A lone tryptophan, the largest of the amino acids, sat in a helix of the target, the NIF system FeS cluster assembly NifU C-terminal domain-containing protein from Nitrospirota. A nanobody was edited against this protein, with each candidate built on the best design so far, the current lead. All structures were generated by a model, and all effects on binding were predicted from them rather than measured.

Target sequence: MDAERVEKAIERIREGLNKEGGDIEVVEIKDTIVYVRLKGQCSSCIMAGLTMKNWVEKTLKQEVPEVTEVKAL

Starting nanobody: EVQLVESGGGLVQAGGSLRLSCAASGFTVDDYNFGWYRQAPGKQRVVVASIYFFDFTEYPDSVKGRFTISRDNAKNTVYLQMNSLKPEDTAVYYCAKLKGFSDEPVAHWGQGTQVTVSS

Computed backbone of the complex, before any changes:
Amino acid sequence: MDAERVEKAIERIREGLNKEGGDIEVVEIKDTIVYVRLKGQCSSCIMAGLTMKNWVEKTLKQEVPEVTEVKAL
Amino acid sequence: EVQLVESGGGLVQAGGSLRLSCAASGFTVDDYNFGWYRQAPGKQRVVVASIYFFDFTEYPDSVKGRFTISRDNAKNTVYLQMNSLKPEDTAVYYCAKLKGFSDEPVAHWGQGTQVTVSS
Repeated sequence: MDAERVEKAIERIREGLNKEGGDIEVVEIKDTIVYVRLKGQCSSCIMAGLTMKNWVEKTLKQEVPEVTEVKAL
Repeated sequence: EVQLVESGGGLVQAGGSLRLSCAASGFTVDDYNFGWYRQAPGKQRVVVASIYFFDFTEYPDSVKGRFTISRDNAKNTVYLQMNSLKPEDTAVYYCAKLKGFSDEPVAHWGQGTQVTVSS
């Protein structure tokens, strides 16, 4: 799996999250699974719901179809 | 001042189509996620379409394949295209600026537009 494509997709996801005060970083890429850490300024990290996580995963898979799963740490 | 103004509602026969518009002012639609909600008399307001960053969309099964949410950043407007309308789609439709995603509280509601589908 091409780590450079994953990092570019994550940067685009970060742009979306920054608009609502969130952030994301790649922790590890292992096989077809991308491990990320969702970050925020305030309670938005606590309010990060299933829909936000699903949006991150769908966006990443659309940009990098080889990804099978995104796990938030 | 943030404003959301819906238009395009009305009376339509079953099987017909309508396109709702939600004109936004006081902010740029590109910077937020949006939803269309509807409320039938005596019922709770429920989401029928959501659009997220990068134009990702979600629909409940009851309208999937019939309704399409979109946005036009140049006109600062969000749309709901409703096809194959059924009497069960009769409701007041609301445009909503989301605080985040659809499972979070709505940040701002429009005033609503009535859609009535006759058999």

Residues were numbered sequentially along each chain, not by an antibody scheme. The starting nanobody, which the model could not place confidently on the target, served as the first lead.

The first candidate combined D31R in the binder's CDR1 loop with F53L and E58H in CDR2, and was less likely to bind, by the model. It removed two negative charges and a phenyl ring, but neither design had a reliable pose, so contacts could not explain the decline.

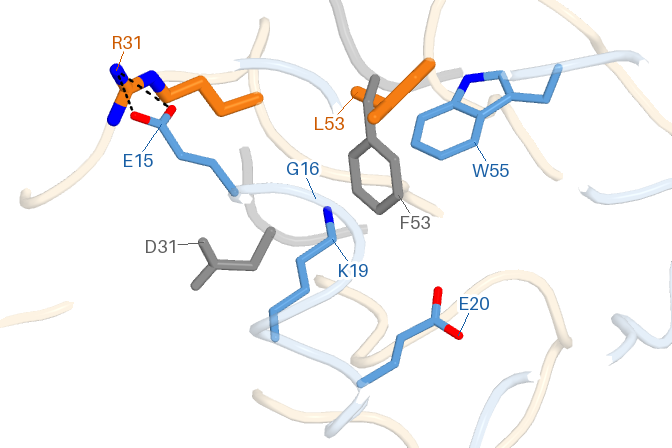
Binder edits F53L and D31R near target E15, G16, K19, E20 and W55, with old side chains gray, new ones orange and target residues blue. Throughout, dashed lines are the polar contacts of just the one model drawn; only those that persist from model to model count as bonds in the text.

Pairing E58H with G100Y in CDR3 was also predicted to be harmful. A flexible glycine gave way to a bulky ring, yet the binder's placement stayed uncertain and the cause unclear. The starting design remained the current lead.

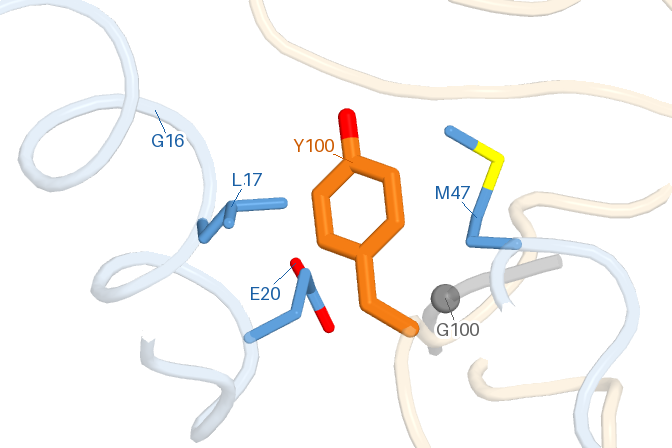
Binder edit G100Y near target G16, L17, E20 and M47, with the old binder laid onto the new pose.

Two CDR2 edits, Y52F and F56Q, made the nanobody more likely to bind, by the model, and were carried forward. A defined pose emerged, in which binder F52, lacking the former hydroxyl, rested against target T51 and W55. Binder Q56 lay along target W55, K58 and T59 and hydrogen-bonded to T59 and Q62. A nonpolar ring beside the tryptophan and an amide among polar neighbors were both plausible gains, but their effects were not separated.

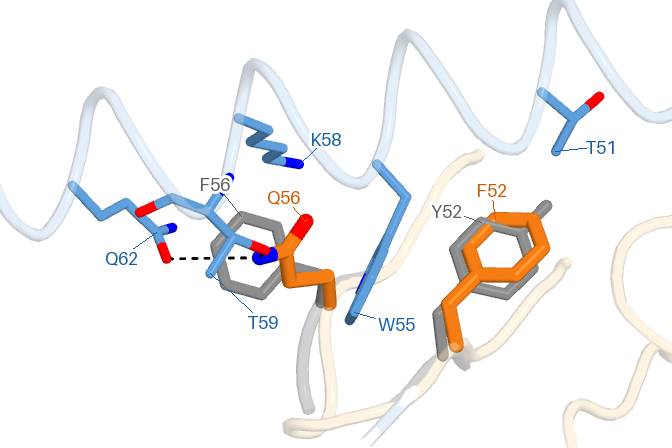
Binder edits F56Q and Y52F with target T51, W55, K58, T59 and Q62.

Together, F54Y, Q56V and F101W were predicted to be helpful, and this candidate became the current lead. Binder F54 had touched target R12, W55 and T59, whereas Y54 lay against R12, G16 and W55 and hydrogen-bonded to the backbone of R12 and G16. Binder V56 gave up the glutamine's hydrogen bonds but stayed against target W55 and K58. In CDR3, W101 kept the phenylalanine's contacts with target L17, T51, M52 and W55 and also reached E20.

Elsewhere, binder S102 met target A48, and a backbone hydrogen bond between binder D30 and target K19 disappeared. The new hydroxyl and broader ring may have outweighed the losses, though no single edit could be credited.

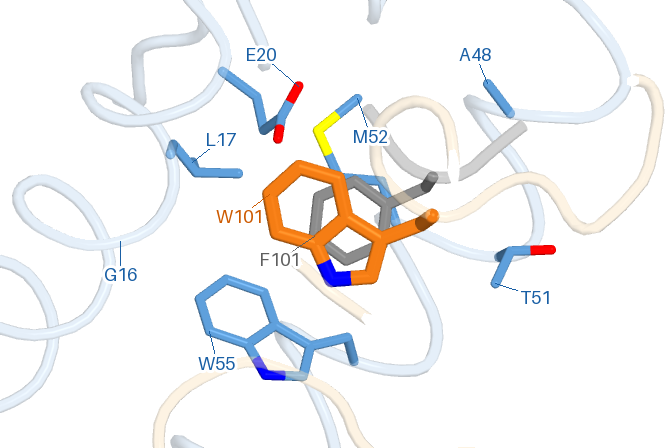
Binder edit F101W among target L17, E20, T51, M52 and W55.

With F52L alone, the model rated binding far less likely. The binder's phenyl ring had covered target T51 and W55, and with leucine no dependable pose remained. Since leucine is also hydrophobic, the ring's size or flat face probably mattered. F52 was retained.

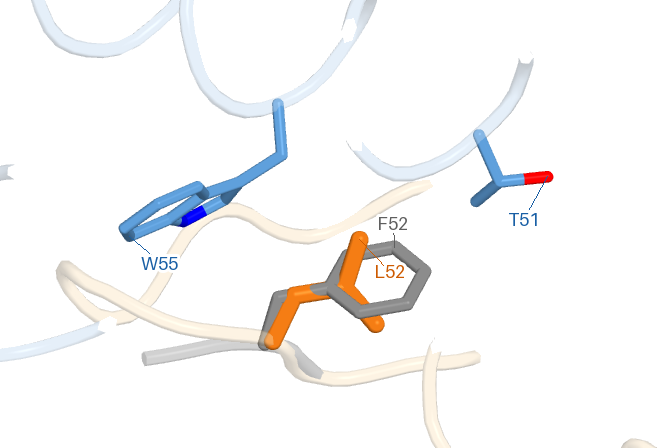
Binder edit F52L beside target T51 and W55, with the variant laid onto the earlier design's pose.

A candidate carrying Y32R, W101V and S102V was far less likely to bind, by the model. Binder Y32 had only grazed target E20 and binder S102 had touched target A48, while W101 had spanned two target helices. Shrinking that tryptophan was a plausible cause, but the candidate could not be placed reliably and the edits were not isolated.

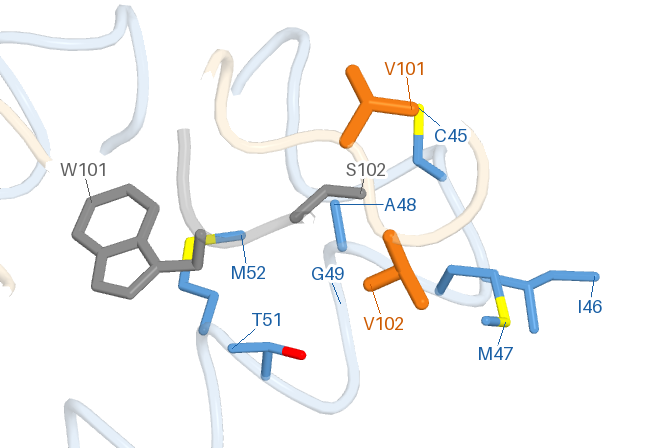
Binder edits W101V and S102V near target A48, T51 and M52, with the variant laid onto the earlier design's pose.

The single edit F53S was predicted to be very harmful. In CDR2, F53 had lain against target G16, K19, E20 and W55, with a backbone hydrogen bond to W55. Serine could in principle keep a backbone bond, yet the pose became uncertain, suggesting that the ring's packing helped hold the loop in place.

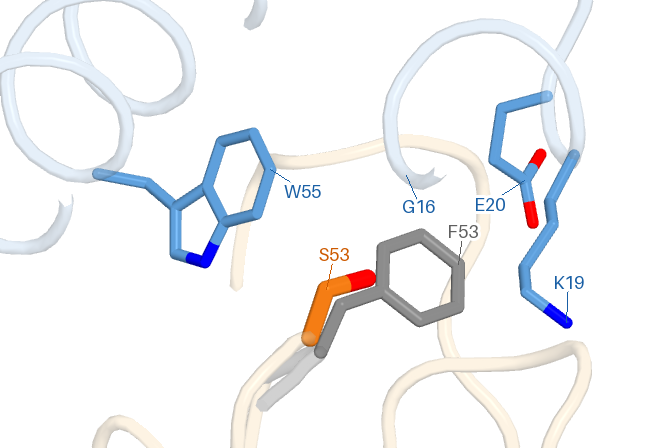
Binder edit F53S near target G16, K19, E20 and W55, with the variant laid onto the earlier design's pose.

Combining F53Y, Y54G and W101F was predicted to be harmless but no real help, so the current lead stood. Binder Y53 added a hydrogen bond to target E20. However, G54 had no lasting contact with the target, and F101 no longer reached target L17. A salt bridge from binder E58 to target K58 also vanished, as did the contact of binder S102 with target A48. Gains and losses may have cancelled.

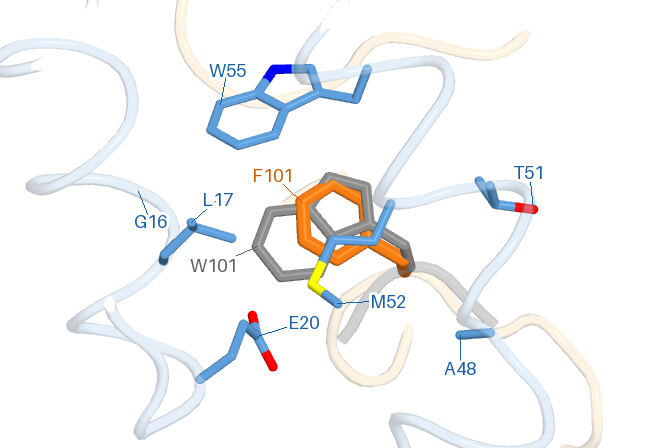
Binder edit W101F with target L17, E20, T51, M52 and W55.

On its own, F53Y made binding far more likely, by the model, and it joined the current lead. Like the phenylalanine, binder Y53 lay against target K19 and W55 and kept the backbone hydrogen bond to W55. It exchanged packing on target G16 and E20 for a hydrogen bond to E20, while binder S102 eased away from target A48. The hydroxyl probably suited the glutamate's carboxylate, a good hydrogen-bond acceptor. This result also implied that Y54G and W101F had jointly masked the benefit in the previous candidate.

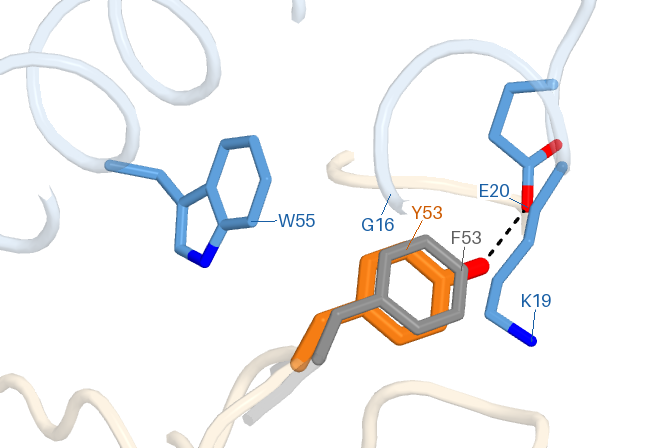
Binder edit F53Y with target G16, K19, E20 and W55.

The edits F34L, Y54F and W101F were jointly predicted to be harmful. Position 34 in CDR1 made no persistent target contact with either side chain. Without its hydroxyl, binder residue 54 lost the hydrogen bonds to the backbone of target R12 and G16, and it also left T59. Binder F101 fell short of target L17. A new contact between binder Y53 and target G16 apparently did not compensate.

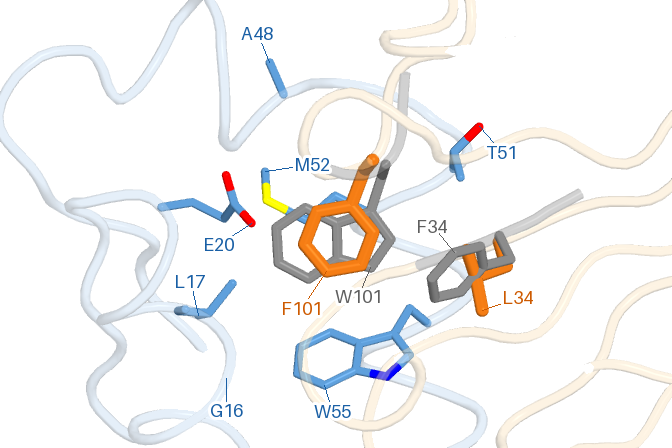
Binder edits W101F and F34L, shown with target L17, E20, T51, M52 and W55.

Y53I left the nanobody far less likely to bind, by the model. Isoleucine preserved the packing and backbone hydrogen bond with target W55, but lost the tyrosine's contact with K19 and its bond to E20. Binder Y54 also parted from target T59. A short, branched hydrocarbon seemed unable to serve both target helices as tyrosine had.

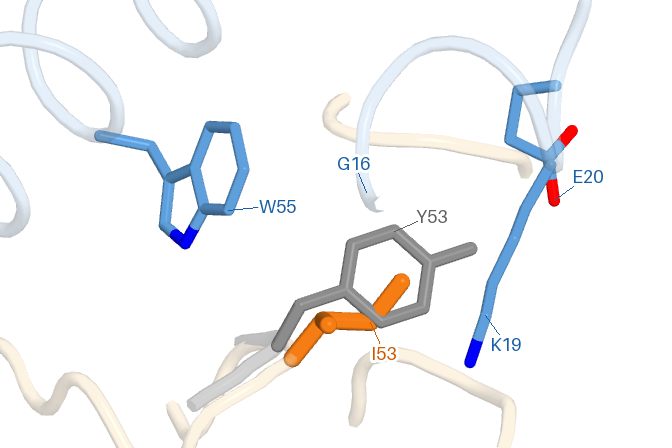
Binder edit Y53I beside target G16, K19, E20 and W55.

Next came V29I, Y54F and V56F, a set predicted to be very harmful. V29 in CDR1 had made no stable target contact, binder Y54 had bonded to the target backbone, and binder V56 had sat against target W55 and K58. With no trustworthy pose for the candidate, the damage could not be traced to particular contacts.

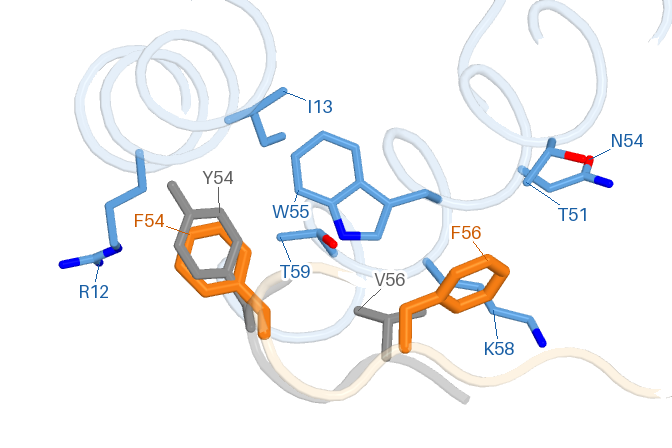
Binder edits Y54F and V56F with target R12, W55, K58 and T59.

When Y54F and V56F were joined by W101F, the model again rated binding far less likely. Binder F54 lacked the bonds to the target backbone, and F101 missed target L17. Binder F56 touched target W55 and K58 as valine had, but binder F52 came away from W55 and binder T57 lost its backbone hydrogen bond to K58. The larger side chain at 56 may have displaced its neighbors.

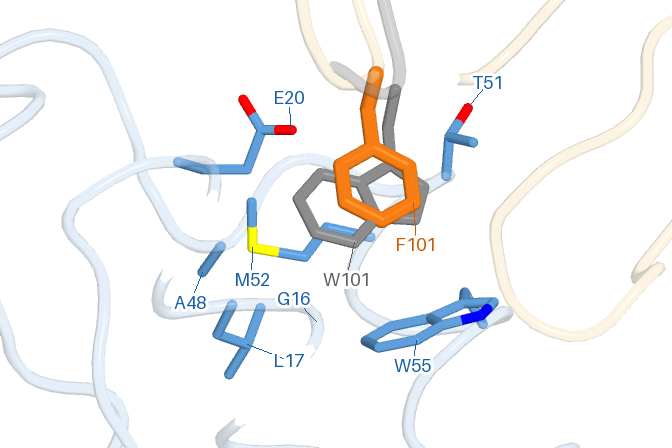
Binder edit W101F amid target L17, E20, A48, T51, M52 and W55.

D31P in CDR1 was predicted to be harmful. Aspartate and proline alike only brushed target K19, but the pose shifted. Binder V47 and S50 gained contacts with target A48, while F52, Y54 and W101 lost target T51, T59 and L17, respectively. Proline restricts the backbone, so it may have disturbed these aromatic contacts from the edge of the interface.

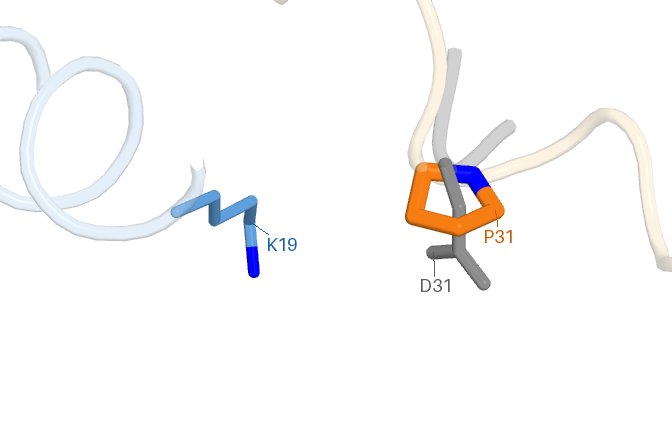
Binder edit D31P beside target K19.

The candidate with just Y54F and W101F was less likely to bind, by the model. Both binder rings still met target W55, but F54 lost target T59 and the backbone bonds to R12 and G16, and F101 lost target L17. This pair was thus enough for a decline without F34L. The decline had been steeper with V56F added, which pointed to phenylalanine at 56 as a further liability in that setting.

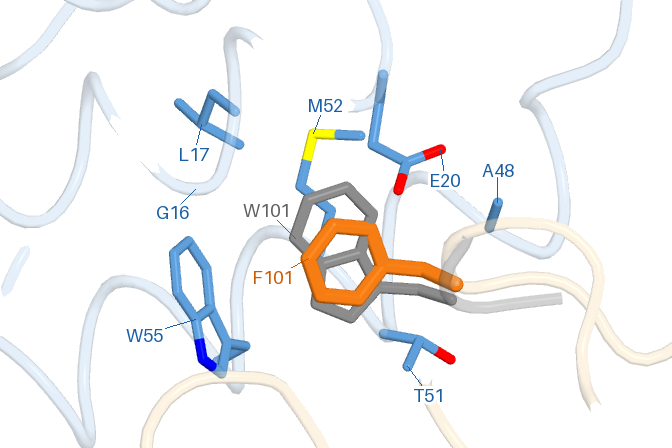
Binder edit W101F near target G16, L17, E20, M52 and W55.

For F52Q with S102M, the prediction was severe harm. Binder F52 had rested on target T51 and W55, whereas S102 in CDR3 had scarcely reached target A48. The model no longer settled on a pose, as with F52L. That fitted a need for the ring at 52, although the methionine could also have contributed.

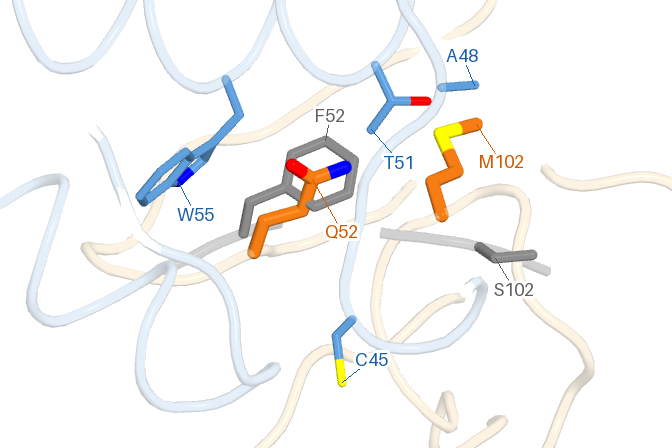
Binder edits F52Q and S102M with target C45, A48, T51 and W55.

E58D and W101M together made binding far less likely, by the model. Binder E58 had only skimmed target N54 and K58, and the shorter D58 formed a salt bridge with K58. Binder M101 kept target E20, M52 and W55 and added a backbone hydrogen bond to E20, but lost L17 and T51. The new polar contacts seemed a poor exchange for the tryptophan's broad, rigid surface.

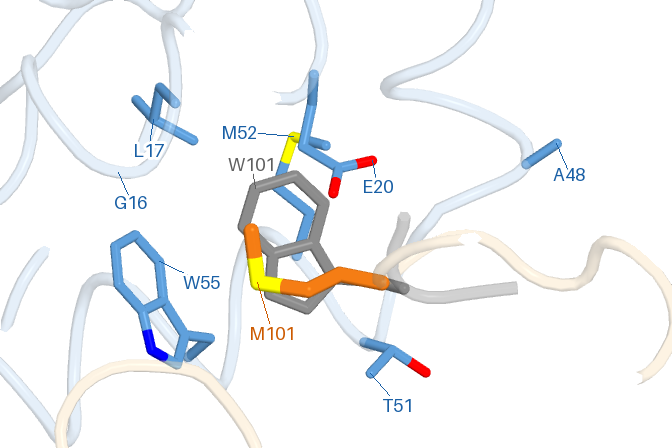
Binder edit W101M among target L17, E20, T51, M52 and W55.

The adjacent edits F52G and Y53A were predicted to be very harmful. They stripped CDR2 of two rings that between them had contacted target K19, E20, T51 and W55, and no credible pose survived. This agreed with the earlier losses on removing either ring alone.

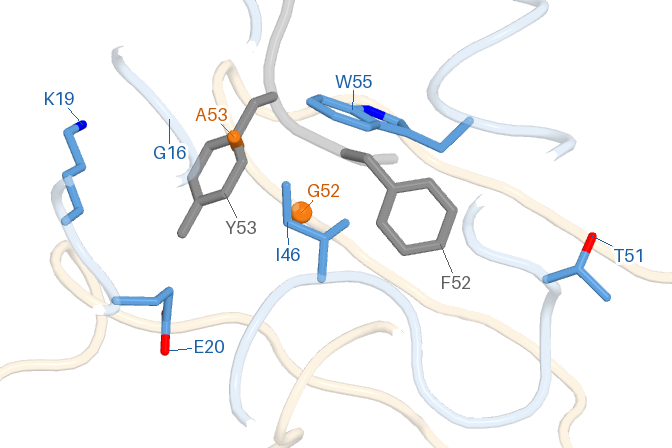
Binder edits Y53A and F52G with target K19, E20, T51 and W55.

A candidate with D31I and Y53G was far less likely to bind, by the model. Binder D31 had made only glancing contact with target K19, while glycine at 53 removed both the ring against target K19 and W55 and the hydroxyl bonded to E20. The pose became uncertain, and the earlier edits at 53 made the missing tyrosine the likelier cause.

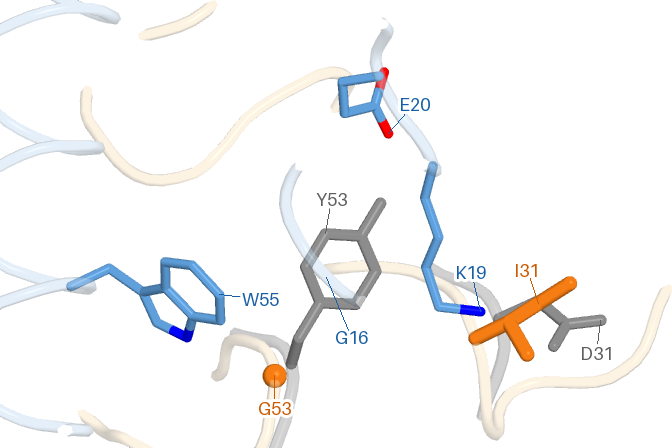
Binder edits Y53G and D31I near target G16, K19, E20 and W55, with the variant laid onto the earlier design's pose.

The best design overall was the lead established by F53Y alone, carrying Y52F, F53Y, F54Y, F56V and F101W relative to the start. By the model, it was far more likely to bind than the starting nanobody, although its predicted interface was only moderately confident.

Final nanobody: EVQLVESGGGLVQAGGSLRLSCAASGFTVDDYNFGWYRQAPGKQRVVVASIFYYDVTEYPDSVKGRFTISRDNAKNTVYLQMNSLKPEDTAVYYCAKLKGWSDEPVAHWGQGTQVTVSS

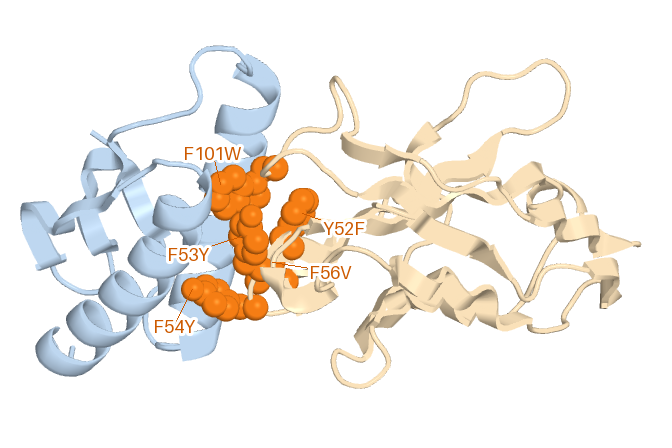
The whole final complex, with the target pale blue, the binder pale orange and side chains that differ from the start as orange spheres.

The predictions favored a binder that surrounded target W55 with CDR2 and one large CDR3 residue, while hydrogen-bonding to the neighboring helix. On the binder, this meant phenylalanine at 52 against target T51 and W55, tyrosine at 53 to bond with target E20, and tryptophan at 101 to span target L17, E20, T51, M52 and W55. They also favored tyrosine at 54 for the backbone of target R12 and G16, and a compact valine at 56, beside the backbone hydrogen bond from binder T57 to target K58. Support was most direct at 52 and 53, where single edits were compared, while the preferences at 54, 56 and 101 rested on combinations.

The predictions disfavored removing the ring at binder position 52 or 53, trimming 54 and 101 together, adding bulk at 56 on top of that, and placing proline at 31. Hydrophobicity alone appeared insufficient: the model preferred broad aromatic side chains, with hydroxyls where the target offered an acceptor.